User: The target is UPF0342 protein SZO_10960 from Streptococcus equi subsp. zooepidemicus.

Target sequence: MSQDIYDYANKLERAVRALPEYRKALEAREEIKADEAASQLFDEFVAVQEKLQGLMQTGQLPTETEQADIQALSQKIEANDLLKGYFNAQQALSIYVNDIERIVFAPLKDLAK

Starting binder: SADVYIRLLRLFAAVRPKKSLILYVAGVALVEAESEAQREETMRLVREHFADDPGAEEELRRHYERLAEAKRRR

Modelled complex:
């Protein structure tokens, strides 16, 4: 075989890490880790996702209290420059990630046709 | 309000949870929607997240059906 699919995968991983957009996202995540308030807010966002995962598994809507908590979190995120910087950096990186996923999954999508 | 969940869907563009969670939150937004604008924005975000994924709208329908039933039972 003239090529190793895993060699291509490793080259792609290195190319993603070399993106300026990846470096900016990494720097933004490190700034959050270095700030107690931003770290707490990031952890709250993760906790909301875990809560929603549980509700999804049981087919439940969020309660009024849970909805209010999500709304308050969204407002806190919008008021925090470190969180906004991270989400902006992630959005820029996600353009590449979404394109790569579309390319990589096209053969599998073709099999399901 | 559906706006809470629409805002959350926009945040998911930056931090990518599992497909099923995104579609669950979209289902909640649709159940809570009171205007066509909210429904249209929800579907725009779903299509933005899952371009060229015909299974995504079927999974969304299943979430919506379960959540609509749960809302009727309240």
């Amino acid at each position: 075989m003239s090529q190793d699919i895993y060699d291509y995968a490793n080259k792609l991983e290195r190319a993603v890490r070399a993106l300026p957009e990846y470096r900016k996202a990494l720097e933004a995540r490190e700034e959050i880790k270095a700030d107690e308030a931003a770290s707490q807010l990031f952890d709250e966002f993760v906790a909301v996702q875990e809560k929603l995962q549980g509700l999804m598994q049981t087919g439940q809507l969020p309660t009024e209290t849970e909805q209010a908590d999500i709304q308050a979190l969204s407002q806190k995120i919008e008021a925090n420059d470190l969180l906004k910087g991270y989400f902006n950096a992630q959005q820029a990186l996600s353009i590449y990630v979404n394109d790569i996923e579309r390319i990589v999954f096209a053969p599998l999508k073709d099999l399901a046709k | 309000s559906a706006d809470v969940y629409i805002r959350l869907l926009r945040l998911f563009a930056a931090v990518r949870p599992k497909k099923s969670l995104i579609l669950y939150v979209a289902g909640v937004a649709l159940v809570e929607a009171e205007s066509e604008a909210q429904r249209e924005e929800t579907m725009r975000l779903v299509r933005e997240h899952f371009a060229d994924d015909p299974g995504a709208e079927e999974e969304l329908r299943r979430h919506y059906e379960r959540l609509a039933e749960a809302k009727r039972r309240r």

Structures and binding changes alike are computed for each variant, not measured.

Val4, in the binder's first helix, rests against target Gln67, Ile70 and Gln71. If we make Val4Ala, do we lose affinity?

Advisor: No, predicted affinity rises slightly, and this becomes the working design. Ala4 keeps only target Gln71, adding a hydrogen bond through its own backbone. A compact residue may suit the start of this helix better than branched valine.

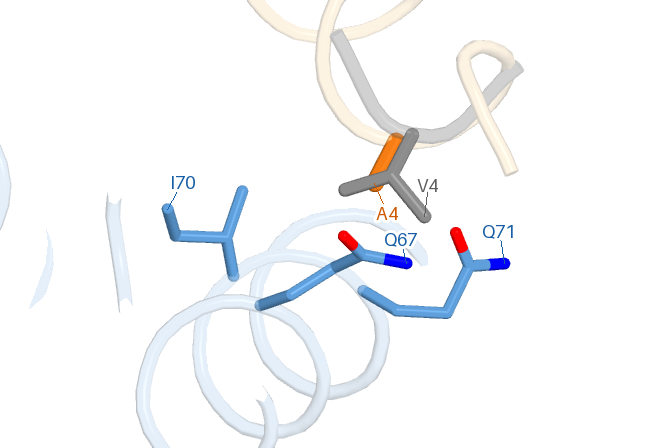
Val4Ala beside target Gln67, Ile70 and Gln71, with the old side chain gray, the new one orange and target residues blue. The close-ups each come from a single predicted structure, whose polar contacts are dashed; the description keeps to bonds found in a majority of the models.

User: Identify the impact on binding strength of Ala4Pro, which replaces that alanine against target Gln71.

Advisor: Predicted strength is essentially unaffected, so Ala4 stays. Proline touches target Gln67, Ile70 and Gln71 but lacks the backbone hydrogen bond, suggesting that the bond is dispensable.

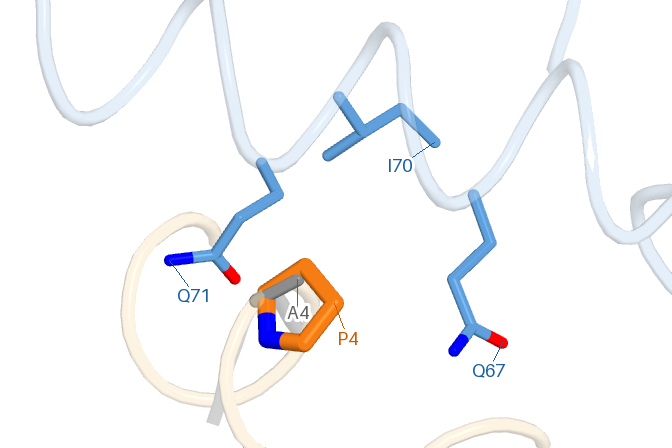
Ala4Pro beside target Gln67, Ile70 and Gln71.

User: Binder Tyr5 lies against target Pro62 and hydrogen-bonds to Gln67, while the binder's loop residue Ala51 has no steady partner. Assess whether Tyr5Gln + Ala51Asp damages binding.

Advisor: It does; modelled binding suffers, and the pair is dropped. Gln5 only grazes target Pro62, Gln67 and Ile70, and Asp51 finds no lasting contact. Losing the aromatic ring's packing is the likelier cause, though neither change is tested alone.

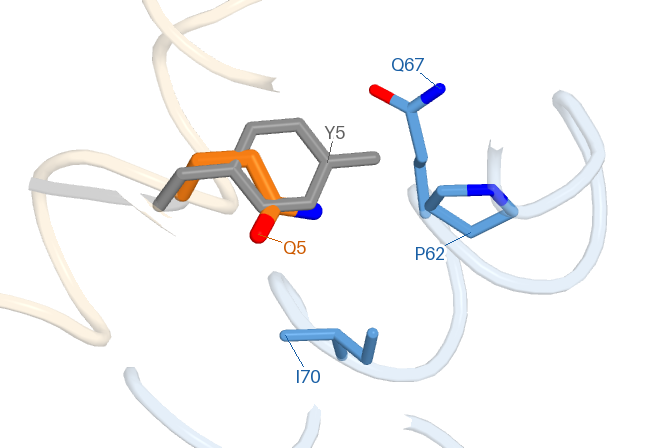
Tyr5Gln with target Pro62, Gln67 and Ile70.

User: Binder Leu11, in the first helix, meets target Phe45, Ile77 and Phe87. Ser20, in the binder's second helix, meets target Met56. Tag Leu11Phe + Ser20Asp as better, worse or tie.

Advisor: A predicted tie, so the working design stands. Both new residues keep the same partners. The hydrophobic patch around binder position 11 seems to accept a ring without rewarding it.

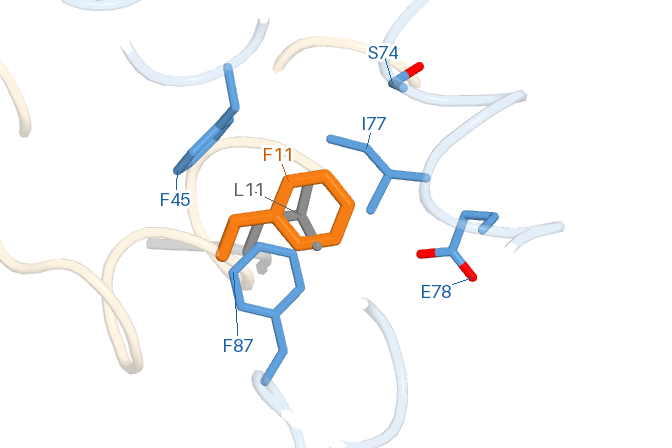
Leu11Phe among target Phe45, Ser74, Ile77, Glu78 and Phe87.

User: Binder Ala14 touches target Phe87. Tyr24, in the binder's second helix, lies on target Leu52, Leu55 and Met56 and hydrogen-bonds to the Gln60 backbone. Claim: Ala14Trp + Tyr24Trp and the working design bind about equally. True or false?

Advisor: True, about equally in the predictions, and neither change is kept. Trp14 reaches target Phe42, Phe45, Ile77, Leu83, Tyr86 and Phe87, and its backbone bonds to Gln90. Trp24 adds target Pro62 but gives up the Gln60 bond, while binder Arg16 loses its links to target Asn98 and Glu101. Extra packing and lost polar contacts may cancel.

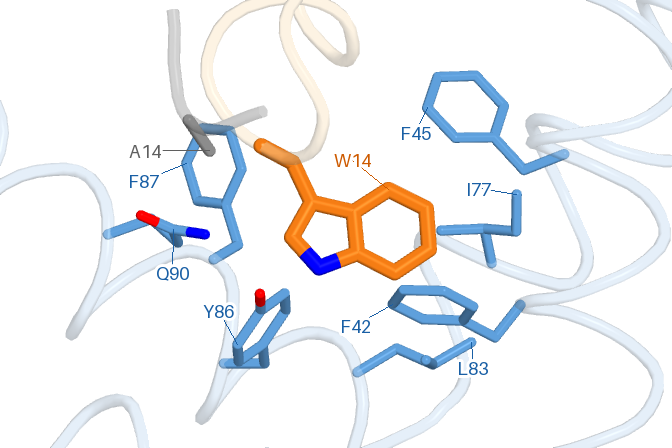
Ala14Trp among target Phe42, Phe45, Ile77, Leu83, Tyr86, Phe87 and Gln90.

User: Lys18, in a binder loop, makes no consistent target contact. Comment on whether Lys18Ser favours or disfavours binding.

Advisor: It is predicted to do neither, so Lys18 remains. Serine merely brushes target Gln53, and the position is probably too peripheral to matter much.

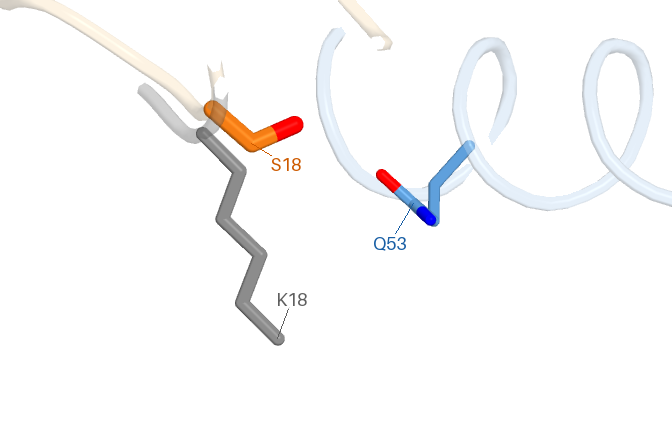
Lys18Ser near target Gln53.

User: Binder Ala4 contacts target Gln71, and the binder's loop residue Asp52 skims target Arg102 and Lys109. If we make Ala4Arg + Asp52Met, do we lose affinity?

Advisor: Yes, predicted affinity falls slightly, and both are set aside. Arg4 leans on target Gln67 and Ile70 and bonds to the Gln67 backbone, while Met52 finds target Phe105. Binder Tyr5 loses its hold on target Gln67, so the long arginine may displace its neighbour, although removing the aspartate's charge could also contribute.

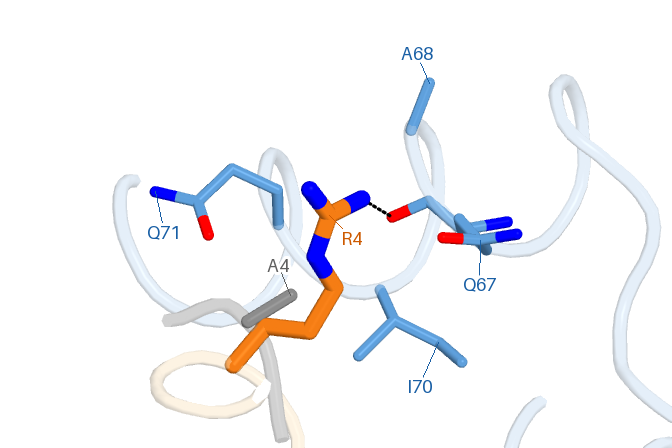
Ala4Arg beside target Gln67, Ala68, Ile70 and Gln71.

User: Val15, ending the binder's first helix, sits against target Phe45 and Phe87, while binder Lys18 has no regular partner. Identify the impact of Val15Ala + Lys18Asp.

Advisor: Computed binding strength is about the same, so the pair is not adopted. Ala15 retains target Phe87 but loses Phe45, and Asp18 lightly touches target Gln53 and Met56. Valine's full bulk appears unnecessary here.

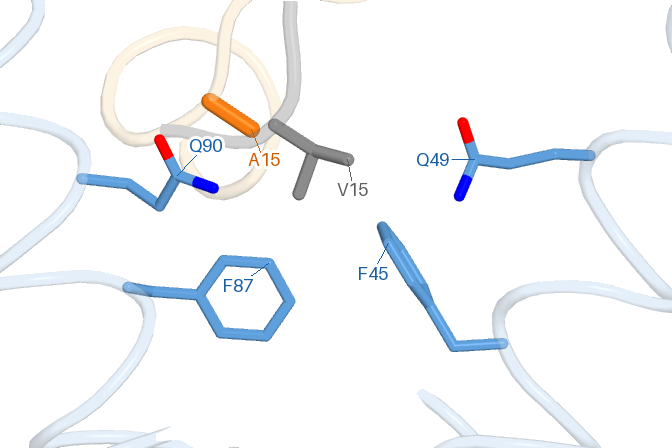
Val15Ala with target Phe45, Gln49, Phe87 and Gln90.

User: Ala13, in the binder's first helix, just reaches target Ser94, and binder Ser20 rests on target Met56. Assess whether Ala13Met + Ser20Pro damages binding.

Advisor: It doesn't; predicted binding improves, making this the working design. The new residues keep the same partners, so their own contacts don't explain the gain. Elsewhere, binder Phe12, Ala14 and Val15 gain packing against target Leu52, Gln91 and Gln90 respectively, while some polar links disappear. Proline may steady the start of the second helix and adjust the fit, but either change could be responsible.

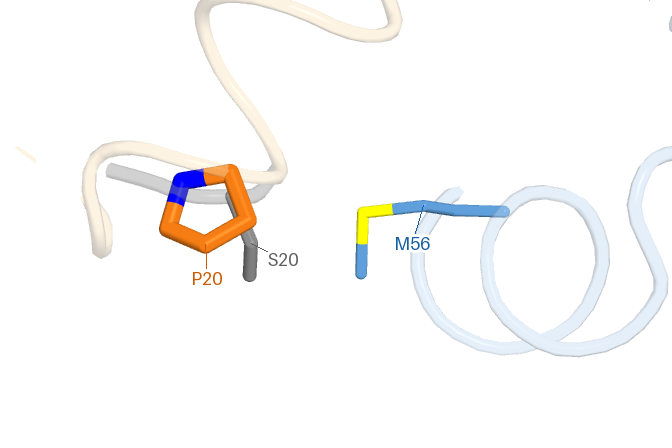
Ser20Pro beside target Met56.

User: Binder Ala14 now sits against target Gln90 and Gln91. Tag Ala14Asn as better, worse or tie.

Advisor: Worse, by prediction, so alanine stays. Asn14 keeps only target Gln91, and binder Phe12, Val15 and Leu21 lose their packing against target Leu52, Gln90 and Met56 respectively. Tryptophan is tolerated here in an earlier pair, so asparagine's polarity or weak preference for helices is a likelier problem than its size.

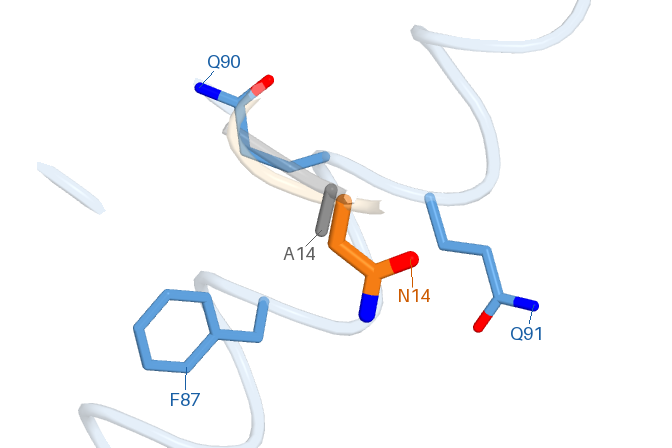
Ala14Asn with target Phe87, Gln90 and Gln91.

User: Binder Tyr24 covers target Leu52, Leu55 and Met56 and bonds to the Gln60 backbone. Further along the same binder helix, Val31 touches target Leu61. Claim: Tyr24Val + Val31Tyr and the working design bind about equally. True or false?

Advisor: False; the variant is predicted to bind far worse and is discarded. It cannot be placed reliably on the target, so there are no new contacts to interpret. Since tryptophan is tolerated at position 24, valine may be too small to cover that hydrophobic surface, but crowding by Tyr31 is also possible.

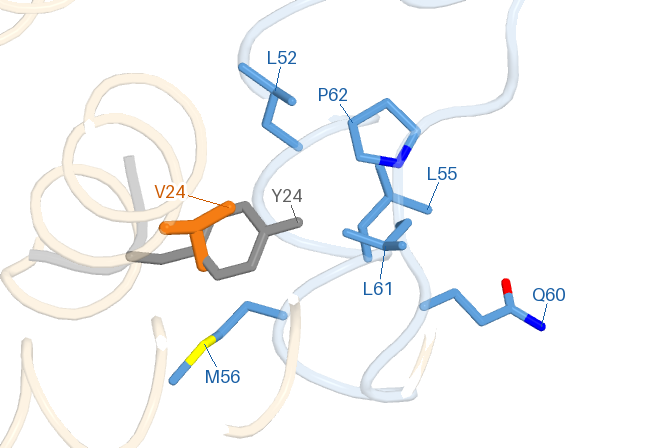
Tyr24Val with target Leu52, Leu55, Met56, Gln60, Leu61 and Pro62.

User: Binder Leu11 still meets target Phe45, Ile77 and Phe87, and Lys71, in the binder's fourth helix, lies along target Leu61. Comment on whether Leu11Phe + Lys71Arg favours or disfavours binding.

Advisor: It does neither in the predictions, leaving the working design unchanged. Phe11 adds target Ser74 to the existing partners, and Arg71 stays on target Leu61. Both swaps preserve the side chain's general character, which probably explains the tie.

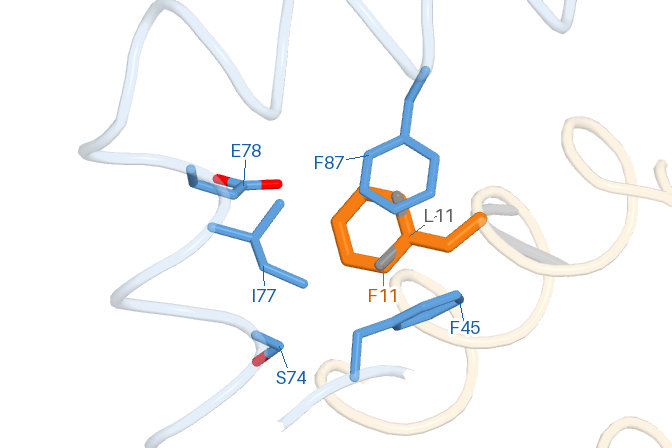
Leu11Phe with target Phe45, Ser74, Ile77, Glu78 and Phe87.

User: The binder's loop residue Pro54 has no stable target contact, and His63, in its fourth helix, touches target Met56. If we make Pro54Glu + His63Phe, do we lose affinity?

Advisor: No, we gain a little predicted affinity, and both changes carry forward. Phe63 stays on target Met56, and Glu54 grazes target Lys109. A less polar ring may suit methionine better, and weak charge attraction could help, but the two effects cannot be separated.

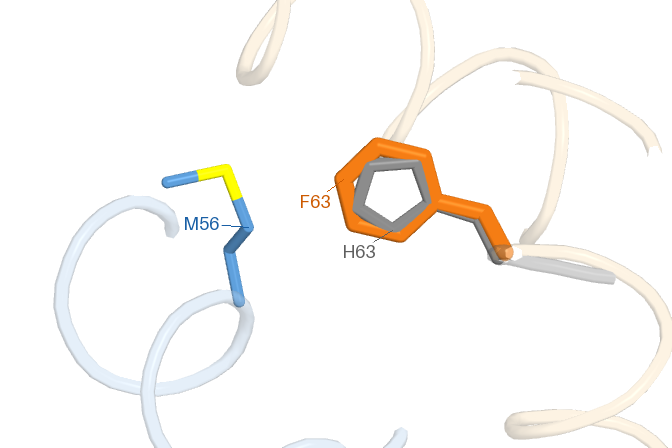
His63Phe beside target Met56.

User: Pro17, in a binder loop, only skims target Gln49, and Val28, in the binder's second helix, meets target Leu61 and Pro62. Identify the impact of Pro17Ser + Val28Ile.

Advisor: Predicted binding strength increases, and this becomes the working design. Ser17 hydrogen-bonds to target Gln49, and Ile28 keeps valine's partners, although binder Leu21 and Val31 lose target Met56 and Leu61 respectively. The new bond, fuller packing against the target loop, or both may account for the gain.

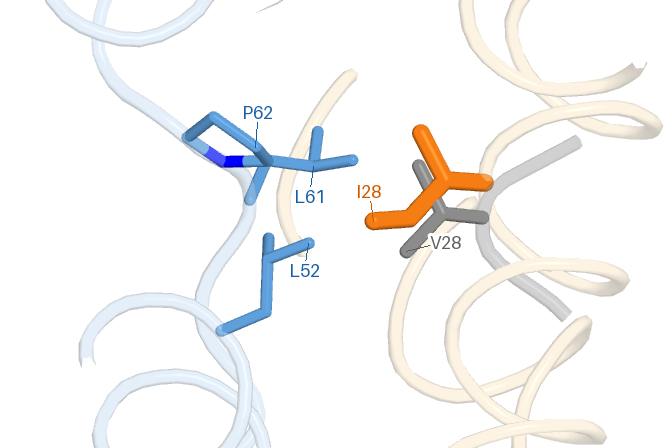
Val28Ile with target Leu52, Leu61 and Pro62.

User: Which design is best overall, and what does this target want from a binder?

Advisor: The best carries Val4Ala + Ala13Met + Pro17Ser + Ser20Pro + Val28Ile + Pro54Glu + His63Phe. It is predicted to bind far better than the start, with a confidently modelled interface.

Final binder: SADAYIRLLRLFMAVRSKKPLILYVAGIALVEAESEAQREETMRLVREHFADDEGAEEELRRFYERLAEAKRRR

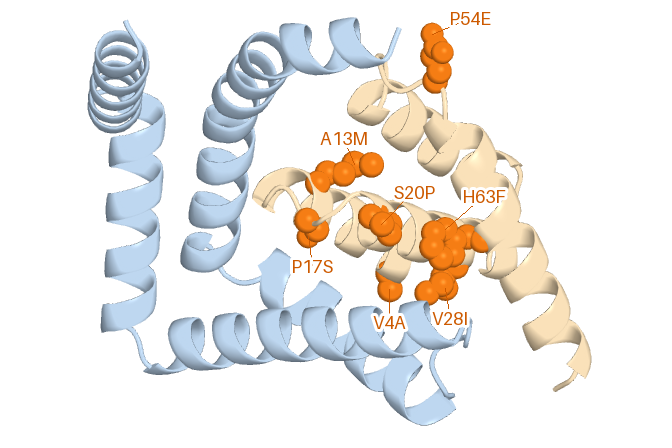
The final complex, with the target pale blue, the binder pale orange and side chains that differ from the start as orange spheres.

The predictions favour hydrophobic cover over two target regions. Binder Leu8, Leu11, Phe12 and Val15 meet the patch formed by target Phe45, Ile77 and Phe87. Binder Pro20, Leu21, Tyr24, Ile28, Phe63 and Leu67 cover target Leu52, Leu55 and Met56 and the loop at Leu61 and Pro62. Polar links complete the interface: binder Arg16 to target Asn98 and Glu101, binder Ser17 to target Gln49, and binder Tyr24 and Arg74 to the target loop's backbone.

On the binder, they favour a compact residue at 4, aromatic rings at 5 and 24, leucine or phenylalanine at 11, and alanine at 14. Met13 with Pro20, Ser17 with Ile28 and, more slightly, Glu54 with Phe63 are supported only as pairs. Extra bulk at 11 or 14 brings no evident predicted gain. The predictions argue against asparagine at 14 and against Tyr5Gln + Ala51Asp, mildly against Ala4Arg + Asp52Met, and most strongly against shrinking Tyr24 while enlarging Val31.